# Shaping an antibody against a scorpion neurotoxin

A tryptophan flanked by two isoleucines forms a conspicuous hydrophobic patch on Neurotoxin 8-related gene product 1/2/3, from *Androctonus mauritanicus mauritanicus*. Nearby lie aromatic residues on strands, and an arginine next to an aspartate.

Toxin sequence: GVRDAYIADNKNCIFTCYRDSYCKTECIKNGAETGYCIWIGEYGNACWCIKLPNKVPIKVPGKCN

Starting antibody Fv: VH: QVQLVQSGAEVKKPGASVKVSCKASGYDIKYRRINWMRQAPGQGLEWMGWIVGSPYIITYADKFQGRVTFTLDTSISTAYMELSRLRSDDTAVYYCARNLGGSDDDYVIDIWGQGTLVTVSS VL: DVVMTQSPLSLPVTLGQPASISCRSSQSLVDGGGYTLLHWYLQKPGQSPQLLIYEVSNRASGVPDRFSGSGSGTDFTLKISRVEAEDVGVYYCMQQLGPRATFGQGTKLEIK

Computed backbone of the complex, before any changes:
Amino acid sequence: GVRDAYIADNKNCIFTCYRDSYCKTECIKNGAETGYCIWIGEYGNACWCIKLPNKVPIKVPGKCN
Amino acid sequence: QVQLVQSGAEVKKPGASVKVSCKASGYDIKYRRINWMRQAPGQGLEWMGWIVGSPYIITYADKFQGRVTFTLDTSISTAYMELSRLRSDDTAVYYCARNLGGSDDDYVIDIWGQGTLVTVSS
Amino acid sequence: DVVMTQSPLSLPVTLGQPASISCRSSQSLVDGGGYTLLHWYLQKPGQSPQLLIYEVSNRASGVPDRFSGSGSGTDFTLKISRVEAEDVGVYYCMQQLGPRATFGQGTKLEIK
């Protein structure tokens, strides 16, 4: 399955961004349909991936280690 | 081909509300920011805010905070802008636009609706 | 909010001559990644606005090379090297630093 989500690494760290193109590239590399850079109040500017495969880690509440 | 088609012109009395629609075709409206702008007769462009469906986020310009509401109905690919407590100085052409500004890739497709004239007269 | 100030507001130009439009912002338009989020739009008579220049100096697709943008920080300039009849309209600078945008007042370019 897939879902839309803020992509994260294995340490629960978002992909900080300044441009939509960066996020599109990173999201597609990880099997998403596309992605873009958007502000989320709690996390700042982060990559949001569209239809990201369930096996790829996503940001959950909590600290980035 | 991407298009944004807006609802027709409206005439309103002061104190009323207006709801302008913006129907998208050629892409999934959920996944792109829709901006709203207006332009009073003989005046410049004024940004009113934007909405995106995924993640669901709305940003309003300070001037319109409390009077404007943006909504999406993704089942019919349509964005709406509702402006309440209308005054004569709200008379303007209202535009929706999918993207604003530019970037370093093909996401810089700046697509605007045709505009909707809203006239507020007593 | 970031205030965008254009000058001149009215710009009559002889066909074939250069034109220059200034835009000044109330604060730096450079984001944390070093990008300068200043854009130029042209609204031709009776039309919706269209993107002309993005991020200070990049021409949008289909924009002739007689249009160029420059500037840094808070001061920006749009230049047209030789004005043609199809260049008539109102030019707007716009900033998009962060989630909010603002437009300049517009510069009406006319052939005199």

Every structure and every effect on binding described here comes from computation rather than experiment. Antibody residues are marked HC (heavy chain) or LC (light chain) and numbered sequentially along each chain; unmarked residues belong to the toxin. Each step mutates the baseline, the best design so far.

At the outset, HC Ser54 hydrogen-bonds to Asp4, Tyr36 and Trp48, while HC Pro55 rests against Tyr36, Ile38 and Trp48. Salt bridges join HC Arg33 to Asp20 and LC Glu55 to Arg19.

## Step 1: HC R33N

Q: What does asparagine do in place of HC Arg33?

A: HC R33N is predicted to be tolerated, and the baseline stays. The arginine's salt bridge to Asp20 and hydrogen bond to the Cys37 backbone give way to a faint touch on Ile38. New backbone hydrogen bonds from HC Ser103 to Asp20 and Ser21 may compensate.

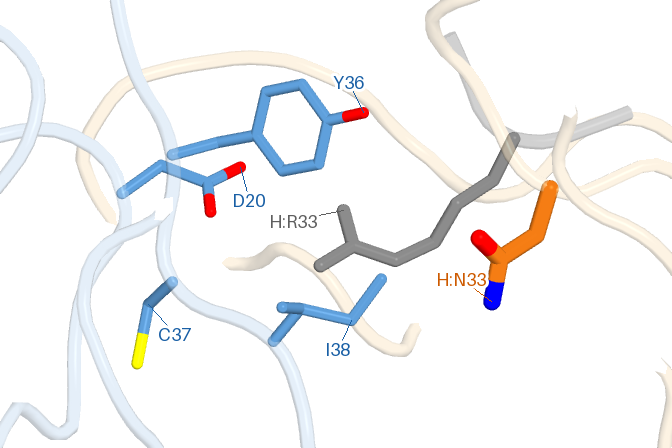
HC R33N, with the old side chain gray, the new one orange, and toxin Asp20, Tyr36, Cys37 and Ile38 blue. These views use one predicted model apiece and draw its polar contacts as dashes; the description keeps to bonds found in a majority of the models.

## Step 2: HC V52I, G101Q, S103D and LC P99W

Q: How do four larger side chains fare?

A: Together they are predicted to improve binding, and they enter the baseline. LC Trp99 covers Ile38, Trp39 and Ile40, where proline made no lasting contact. HC Ile52 fits more closely against Tyr36, HC Asp103 gains a salt bridge to Lys24, and HC Gln101 finds no consistent partner. Hydrophobic burial and charge pairing are both plausible causes, but no mutation is isolated.

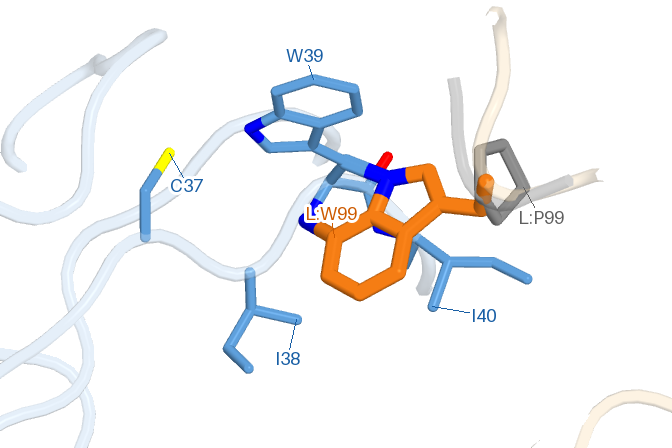
LC P99W beside toxin Ile38, Trp39 and Ile40.

## Step 3: HC R33P, L100S and LC D31N, Y35W

Q: What follows from mutating CDR-H1, CDR-H3 and CDR-L1 together?

A: The set is predicted to be tolerated and is not kept. HC Pro33 gives up the arginine's links to Asp20 and Cys37, while HC Ser100 grazes Asp20. LC Asn31 brushes Tyr18 and Trp39, and LC Trp35 lies against Arg19 as tyrosine did. New packing elsewhere, including HC Tyr31 on Tyr36, may offset the losses.

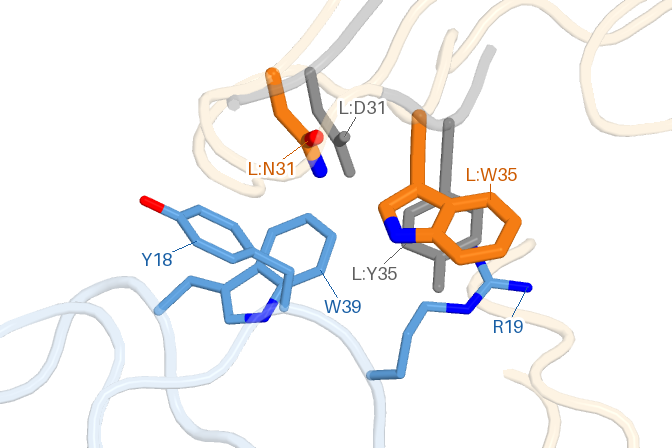
LC Y35W and D31N with toxin Tyr18, Arg19 and Trp39.

## Step 4: LC D31N

Q: Does the charge on LC Asp31 matter?

A: LC D31N is predicted to leave binding about the same, so the baseline stands. The neutral amide trades a light touch on Trp39 for packing against Tyr18, and the antibody shifts. Contacts gained at Ile38 appear to balance those lost at Trp39 and Arg19.

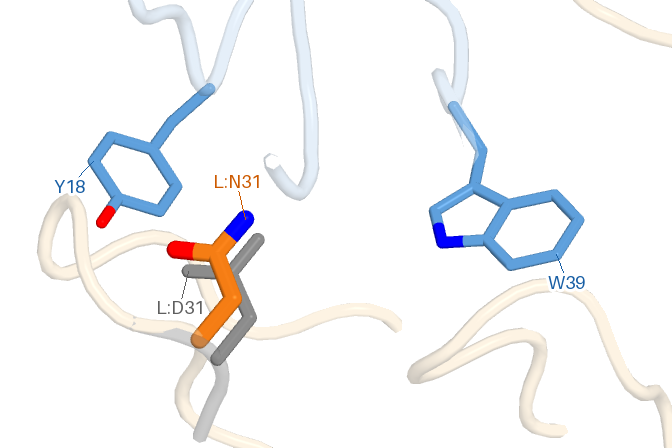
LC D31N with toxin Tyr18 and Trp39.

## Step 5: LC Y35W

Q: What does a larger ring do at LC position 35?

A: LC Y35W is predicted to be tolerated, without displacing the baseline. Tryptophan keeps the Arg19 contact, a natural pairing of aromatic ring and cation, and also reaches Tyr18. However, LC Trp99 leaves Ile40, so packing seems mainly to be redistributed.

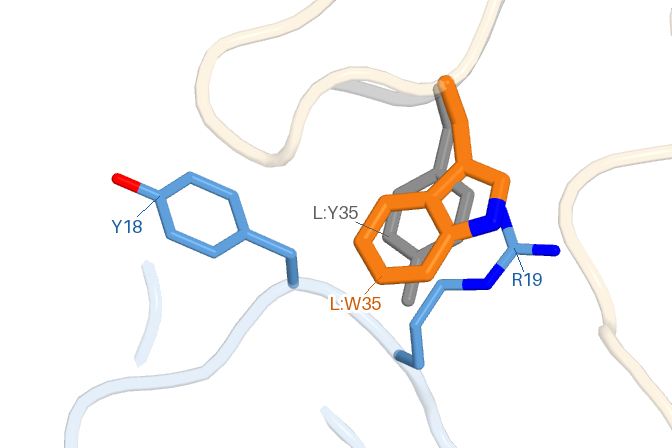
LC Y35W with toxin Tyr18 and Arg19.

## Step 6: HC L100S

Q: What if HC Leu100 becomes small and polar?

A: HC L100S is predicted to be neutral and is set aside. Leucine has no stable toxin contact and serine only skims Asp20, which suggests that this side chain contributes little directly.

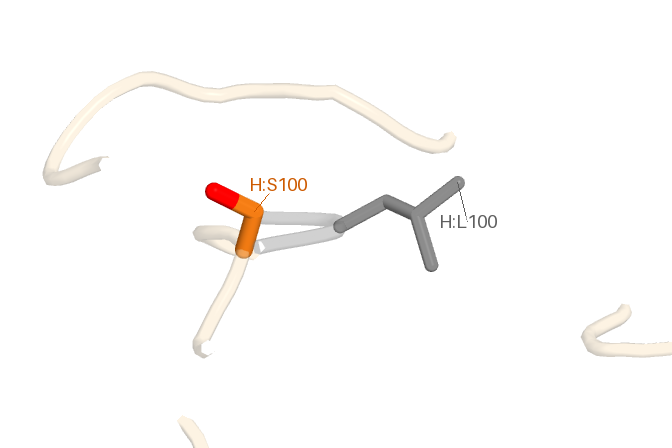
HC L100S, with no toxin residue near enough to draw.

## Step 7: HC P55K and LC G32V, Y35E, W99L

Q: How does a set that introduces two charges fare?

A: It is predicted to impair binding severely and is dropped. In the baseline, HC Pro55 meets Ile38 and Trp48, LC Gly32 grazes Tyr18, LC Tyr35 meets Arg19, and LC Trp99 covers the hydrophobic patch. The mutant cannot be placed reliably, so its contacts are unknown. Lost nonpolar packing is a reasonable guess.

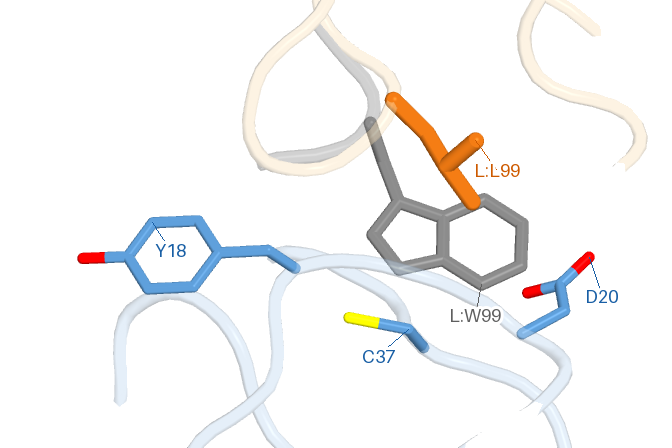
LC W99L near toxin Tyr18, Asp20 and Cys37, with the old antibody overlaid on the new pose.

## Step 8: LC Q96W

Q: What does tryptophan do in place of LC Gln96?

A: LC Q96W is predicted to be damaging and is not kept. Glutamine just reaches Trp39, whereas tryptophan holds no contact. HC Tyr107 and LC Leu37 come off Trp39, and HC Asp105 loses its salt bridge to Arg19. The added bulk may disturb neighbouring loops.

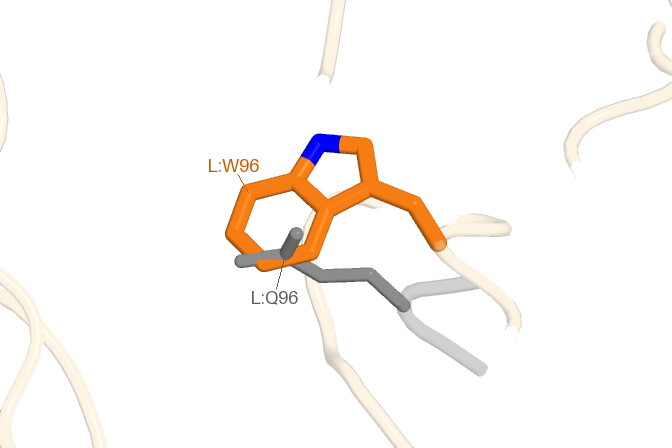
LC Q96W, with no toxin residue within drawing range.

## Step 9: HC D103S and LC G33N, Y35F, W99A

Q: What comes of trimming three side chains and enlarging one?

A: The combination is predicted to be highly damaging, and the baseline holds. LC Ala99 loses the hydrophobic patch, and HC Ser103 exchanges the Lys24 salt bridge for a backbone hydrogen bond to Ser21. The antibody shifts, with LC Asn33 engaging Tyr18 and LC Phe35 still on Arg19. Losing contacts gained in step 2 probably matters, though the shares cannot be separated.

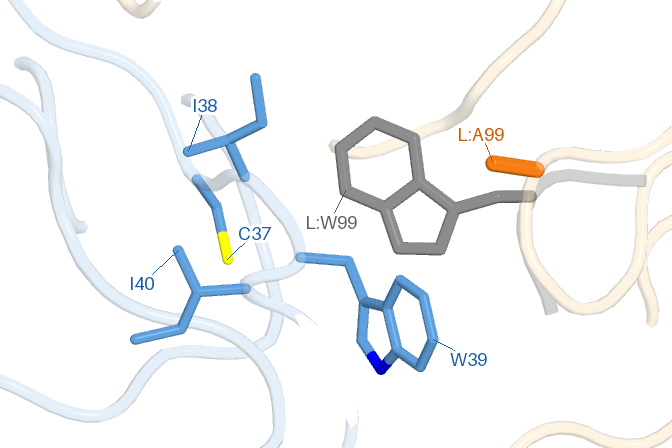
LC W99A beside toxin Ile38, Trp39 and Ile40.

## Step 10: HC R32F, D105M and LC D31N, Y35W

Q: How do the LC mutations of steps 4 and 5 fare with new HC partners?

A: This set is predicted to improve binding slightly and becomes the baseline. LC Asn31 now hydrogen-bonds to the Tyr18 backbone, and LC Trp35 keeps the Arg19 contact. Neither HC Phe32 nor HC Met105 holds the toxin, and the latter forfeits a salt bridge to Arg19. Elsewhere, HC Ile52 and HC Ile57 settle onto Ile38. The contacts do not single out a cause.

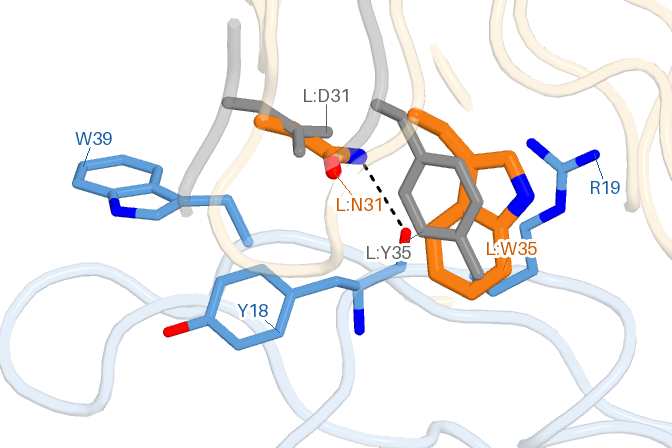
LC Y35W and D31N beside toxin Tyr18, Arg19 and Trp39.

## Step 11: HC K30R, I52V, Q101G, D103S

Q: What happens when three HC positions revert, alongside HC K30R?

A: The change is predicted to impair binding and is discarded. HC Val52 only skims Tyr36 and Ile38, HC Gly101 loses Tyr36, and HC Ser103 loses Lys24. HC Arg30 moves a marginal contact from Asp4 to Tyr36. HC Asp104 also releases Arg19, although HC Arg33 regains Asp20. This suggests that the HC mutations of step 2 help as a group.

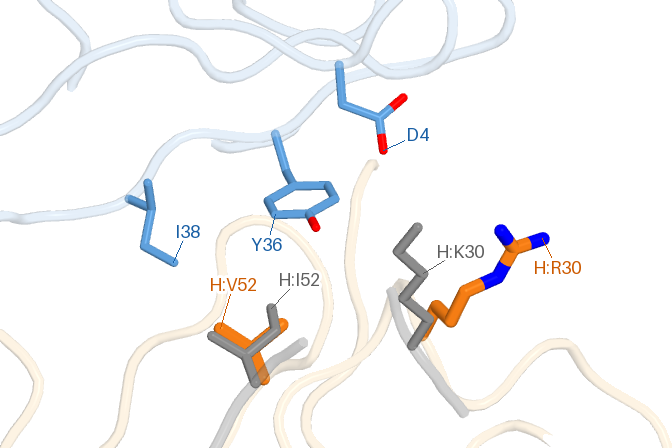
HC I52V and K30R with toxin Asp4, Tyr36 and Ile38.

## Step 12: LC Q96A

Q: What does alanine do in place of LC Gln96?

A: LC Q96A is predicted to be tolerated, leaving the baseline unchanged. Neither side chain has a lasting toxin contact here. Read with step 8, the position seems to accept shrinking more readily than added bulk.

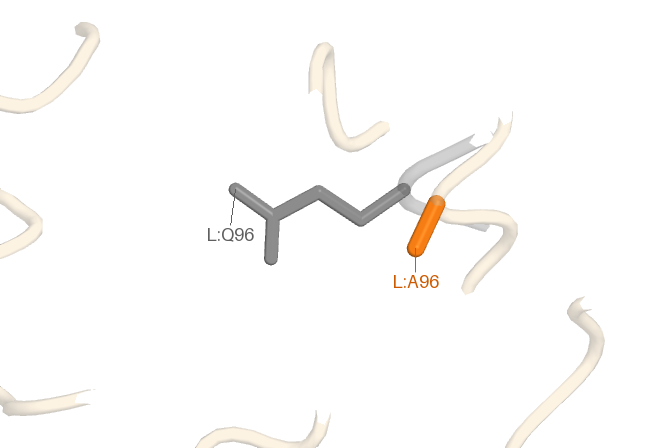
LC Q96A, with no toxin residue close enough to show.

## Step 13: HC D106K

Q: What does reversing a charge next to toxin Asp20 do?

A: HC D106K is predicted to impair binding, so aspartate stays. Despite the like charges, aspartate hydrogen-bonds to the Asp20 backbone and lies against Arg19 and Asp20. Lysine makes a salt bridge to Asp20 and a hydrogen bond to the Cys37 backbone, but leaves Arg19. The salt bridge from HC Asp104 to Arg19 also goes, along with some packing on Tyr36 and Ile38. These losses apparently outweigh the new charge pair.

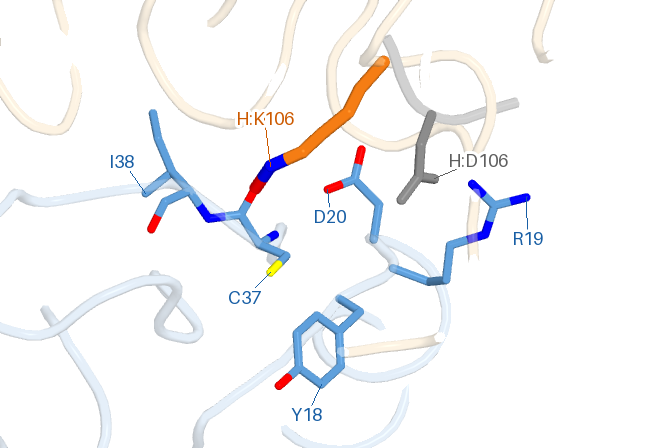
HC D106K with toxin Arg19, Asp20 and Cys37.

## Step 14: HC S54Y

Q: What if HC Ser54 becomes aromatic?

A: HC S54Y is predicted to be severely damaging and is rejected. Serine hydrogen-bonds to Asp4 and Trp48 through its side chain, and to Tyr36 and Trp48 through its backbone. With tyrosine, no trustworthy binding arrangement emerges. The ring probably cannot fit where the small hydroxyl sits.

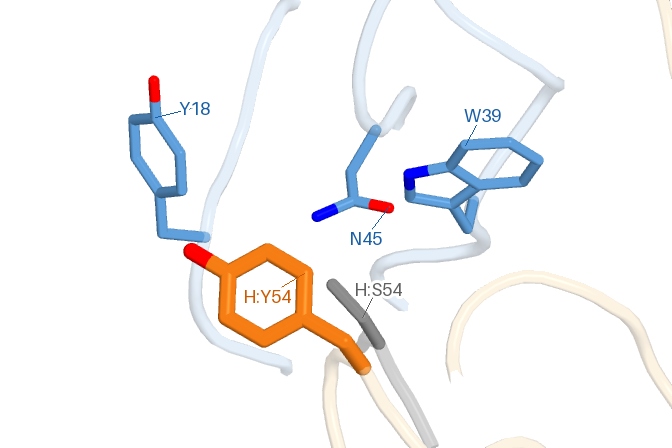
HC S54Y near toxin Tyr18, Trp39 and Asn45, with the old antibody superimposed on the new pose.

## Step 15: LC E55D

Q: Does the length of the acid at LC position 55 matter?

A: LC E55D is predicted to be slightly advantageous and joins the baseline. Both acids form a salt bridge with Arg19, and HC Asp106 now does so too. The shorter side chain may let the surrounding acids share the arginine more comfortably.

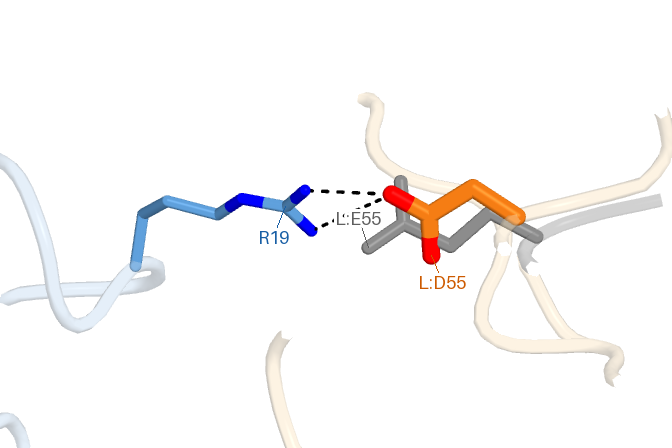
LC E55D with toxin Arg19.

## Step 16: HC R33W, P55V, Y107K and LC W99F

Q: What follows from four mutations around the hydrophobic patch?

A: They are predicted to impair binding greatly, and none is kept. In the baseline, HC Pro55 contacts Ile38 and Trp48, HC Tyr107 contacts Trp39, and LC Trp99 contacts Ile40, while HC Arg33 grazes Asp20 and Cys37. The mutant's placement is too uncertain to read, but disrupted packing across the patch is plausible.

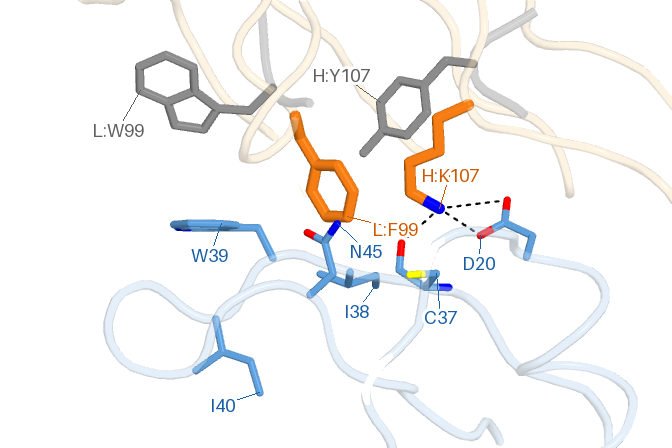
LC W99F and HC Y107K with toxin Ile38, Trp39 and Ile40.

## Step 17: HC Q101W

Q: How does tryptophan compare with HC Gln101?

A: HC Q101W is predicted to be damaging, so glutamine remains. Tryptophan keeps the Tyr36 contact and adds Asp20 and Thr34, but HC Asp104 loses its salt bridge to Arg19. The wider contact may not repay that loss.

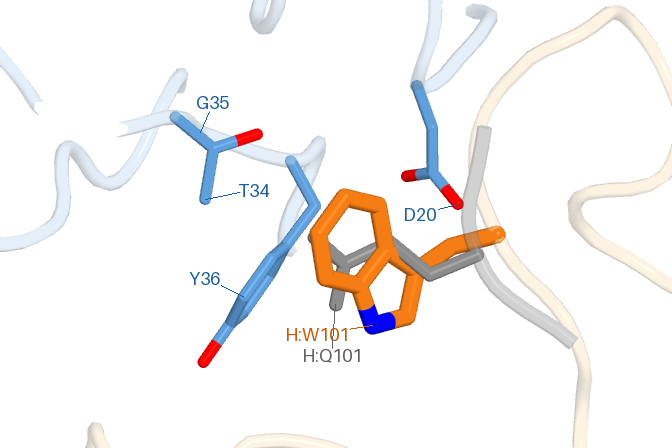
HC Q101W with toxin Asp20, Thr34, Gly35 and Tyr36.

## Step 18: HC P55Y, L100Q, Q101L and LC W99I

Q: What comes of mutating CDR-H2, CDR-H3 and CDR-L3 together?

A: The set is predicted to be highly damaging and is dropped. It replaces HC Pro55 on Ile38 and Trp48, HC Gln101 on Tyr36, LC Trp99 on Ile40, and the marginal HC Leu100. No dependable complex results. Crowding beside HC Ser54 and loss of the tryptophan's broad surface are possible causes.

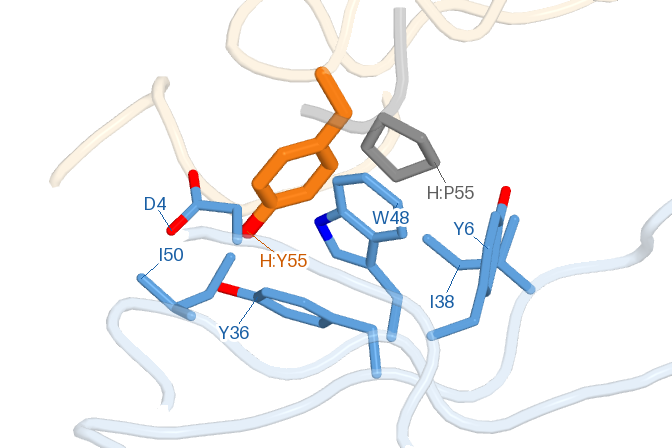
HC P55Y with toxin Tyr36, Ile38 and Trp48.

## Step 19: HC R33Y, M105L and LC G32Y, G98L

Q: How do two tyrosines and two leucines fare?

A: They are predicted to impair binding sharply, and the baseline stands. HC Tyr33 meets Ile38 and LC Tyr32 meets Tyr18, where their predecessors only grazed the toxin. HC Leu105 has no lasting contact, and LC Leu98 brushes Tyr18 and Trp39. Meanwhile HC Asp104 loses its bonds to Arg19, and HC Gln101 leaves Tyr36. Those losses, or the replacement of flexible glycines, may be responsible.

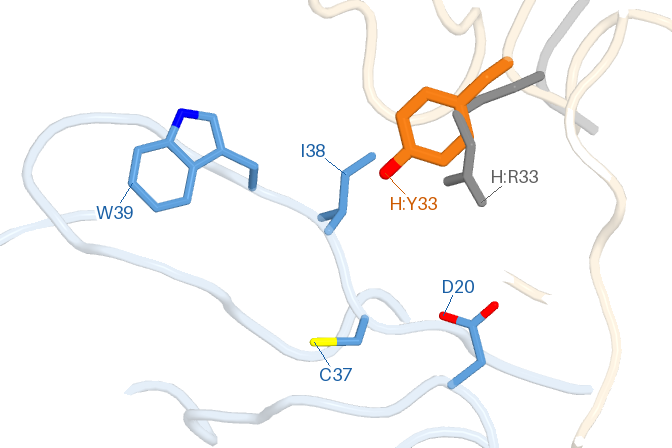
HC R33Y with toxin Asp20, Cys37, Ile38 and Trp39.

## The resulting design

The best design is the baseline from step 15, which is predicted to bind far better than the start and has a confidently modelled interface. It carries HC R32F, V52I, G101Q, S103D and D105M, with LC D31N, Y35W, E55D and P99W.

Final sequence: VH: QVQLVQSGAEVKKPGASVKVSCKASGYDIKYFRINWMRQAPGQGLEWMGWIIGSPYIITYADKFQGRVTFTLDTSISTAYMELSRLRSDDTAVYYCARNLQGDDMDYVIDIWGQGTLVTVSS VL: DVVMTQSPLSLPVTLGQPASISCRSSQSLVNGGGWTLLHWYLQKPGQSPQLLIYDVSNRASGVPDRFSGSGSGTDFTLKISRVEAEDVGVYYCMQQLGWRATFGQGTKLEIK

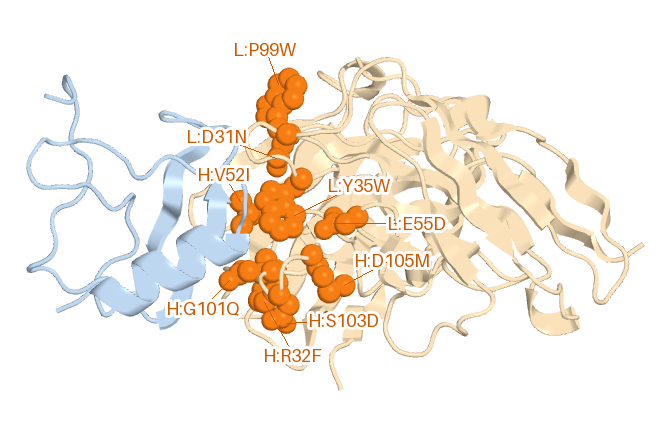
The whole final complex, with the toxin pale blue, the antibody pale orange, and side chains that differ from the start as orange spheres.

## What this target wants from a binder

Against Asp4, Tyr36, Ile38 and Trp48, the predictions favor a compact CDR-H2, with a small hydrogen-bonding HC Ser54 beside HC Pro55. HC Ile52 and HC Gln101 add medium-sized side chains against Tyr36, and HC Tyr31 covers Ile50.

At Trp39 and Ile40, they favor broad aromatics: HC Tyr107, HC Trp50 and LC Trp99. Every set replacing LC Trp99 is predicted to be highly damaging, although that position is never mutated alone.

Around Arg19, they favor short acids at HC Asp104, HC Asp106 and LC Asp55, with an aromatic ring at LC position 35 and a polar LC Asn31 reaching the Tyr18 backbone.

The predictions argue against bulky rings at HC positions 54 and 101 and LC position 96, and against lysine at HC position 106. A new contact is best judged by what it displaces, especially the salt bridge between HC Asp104 and Arg19.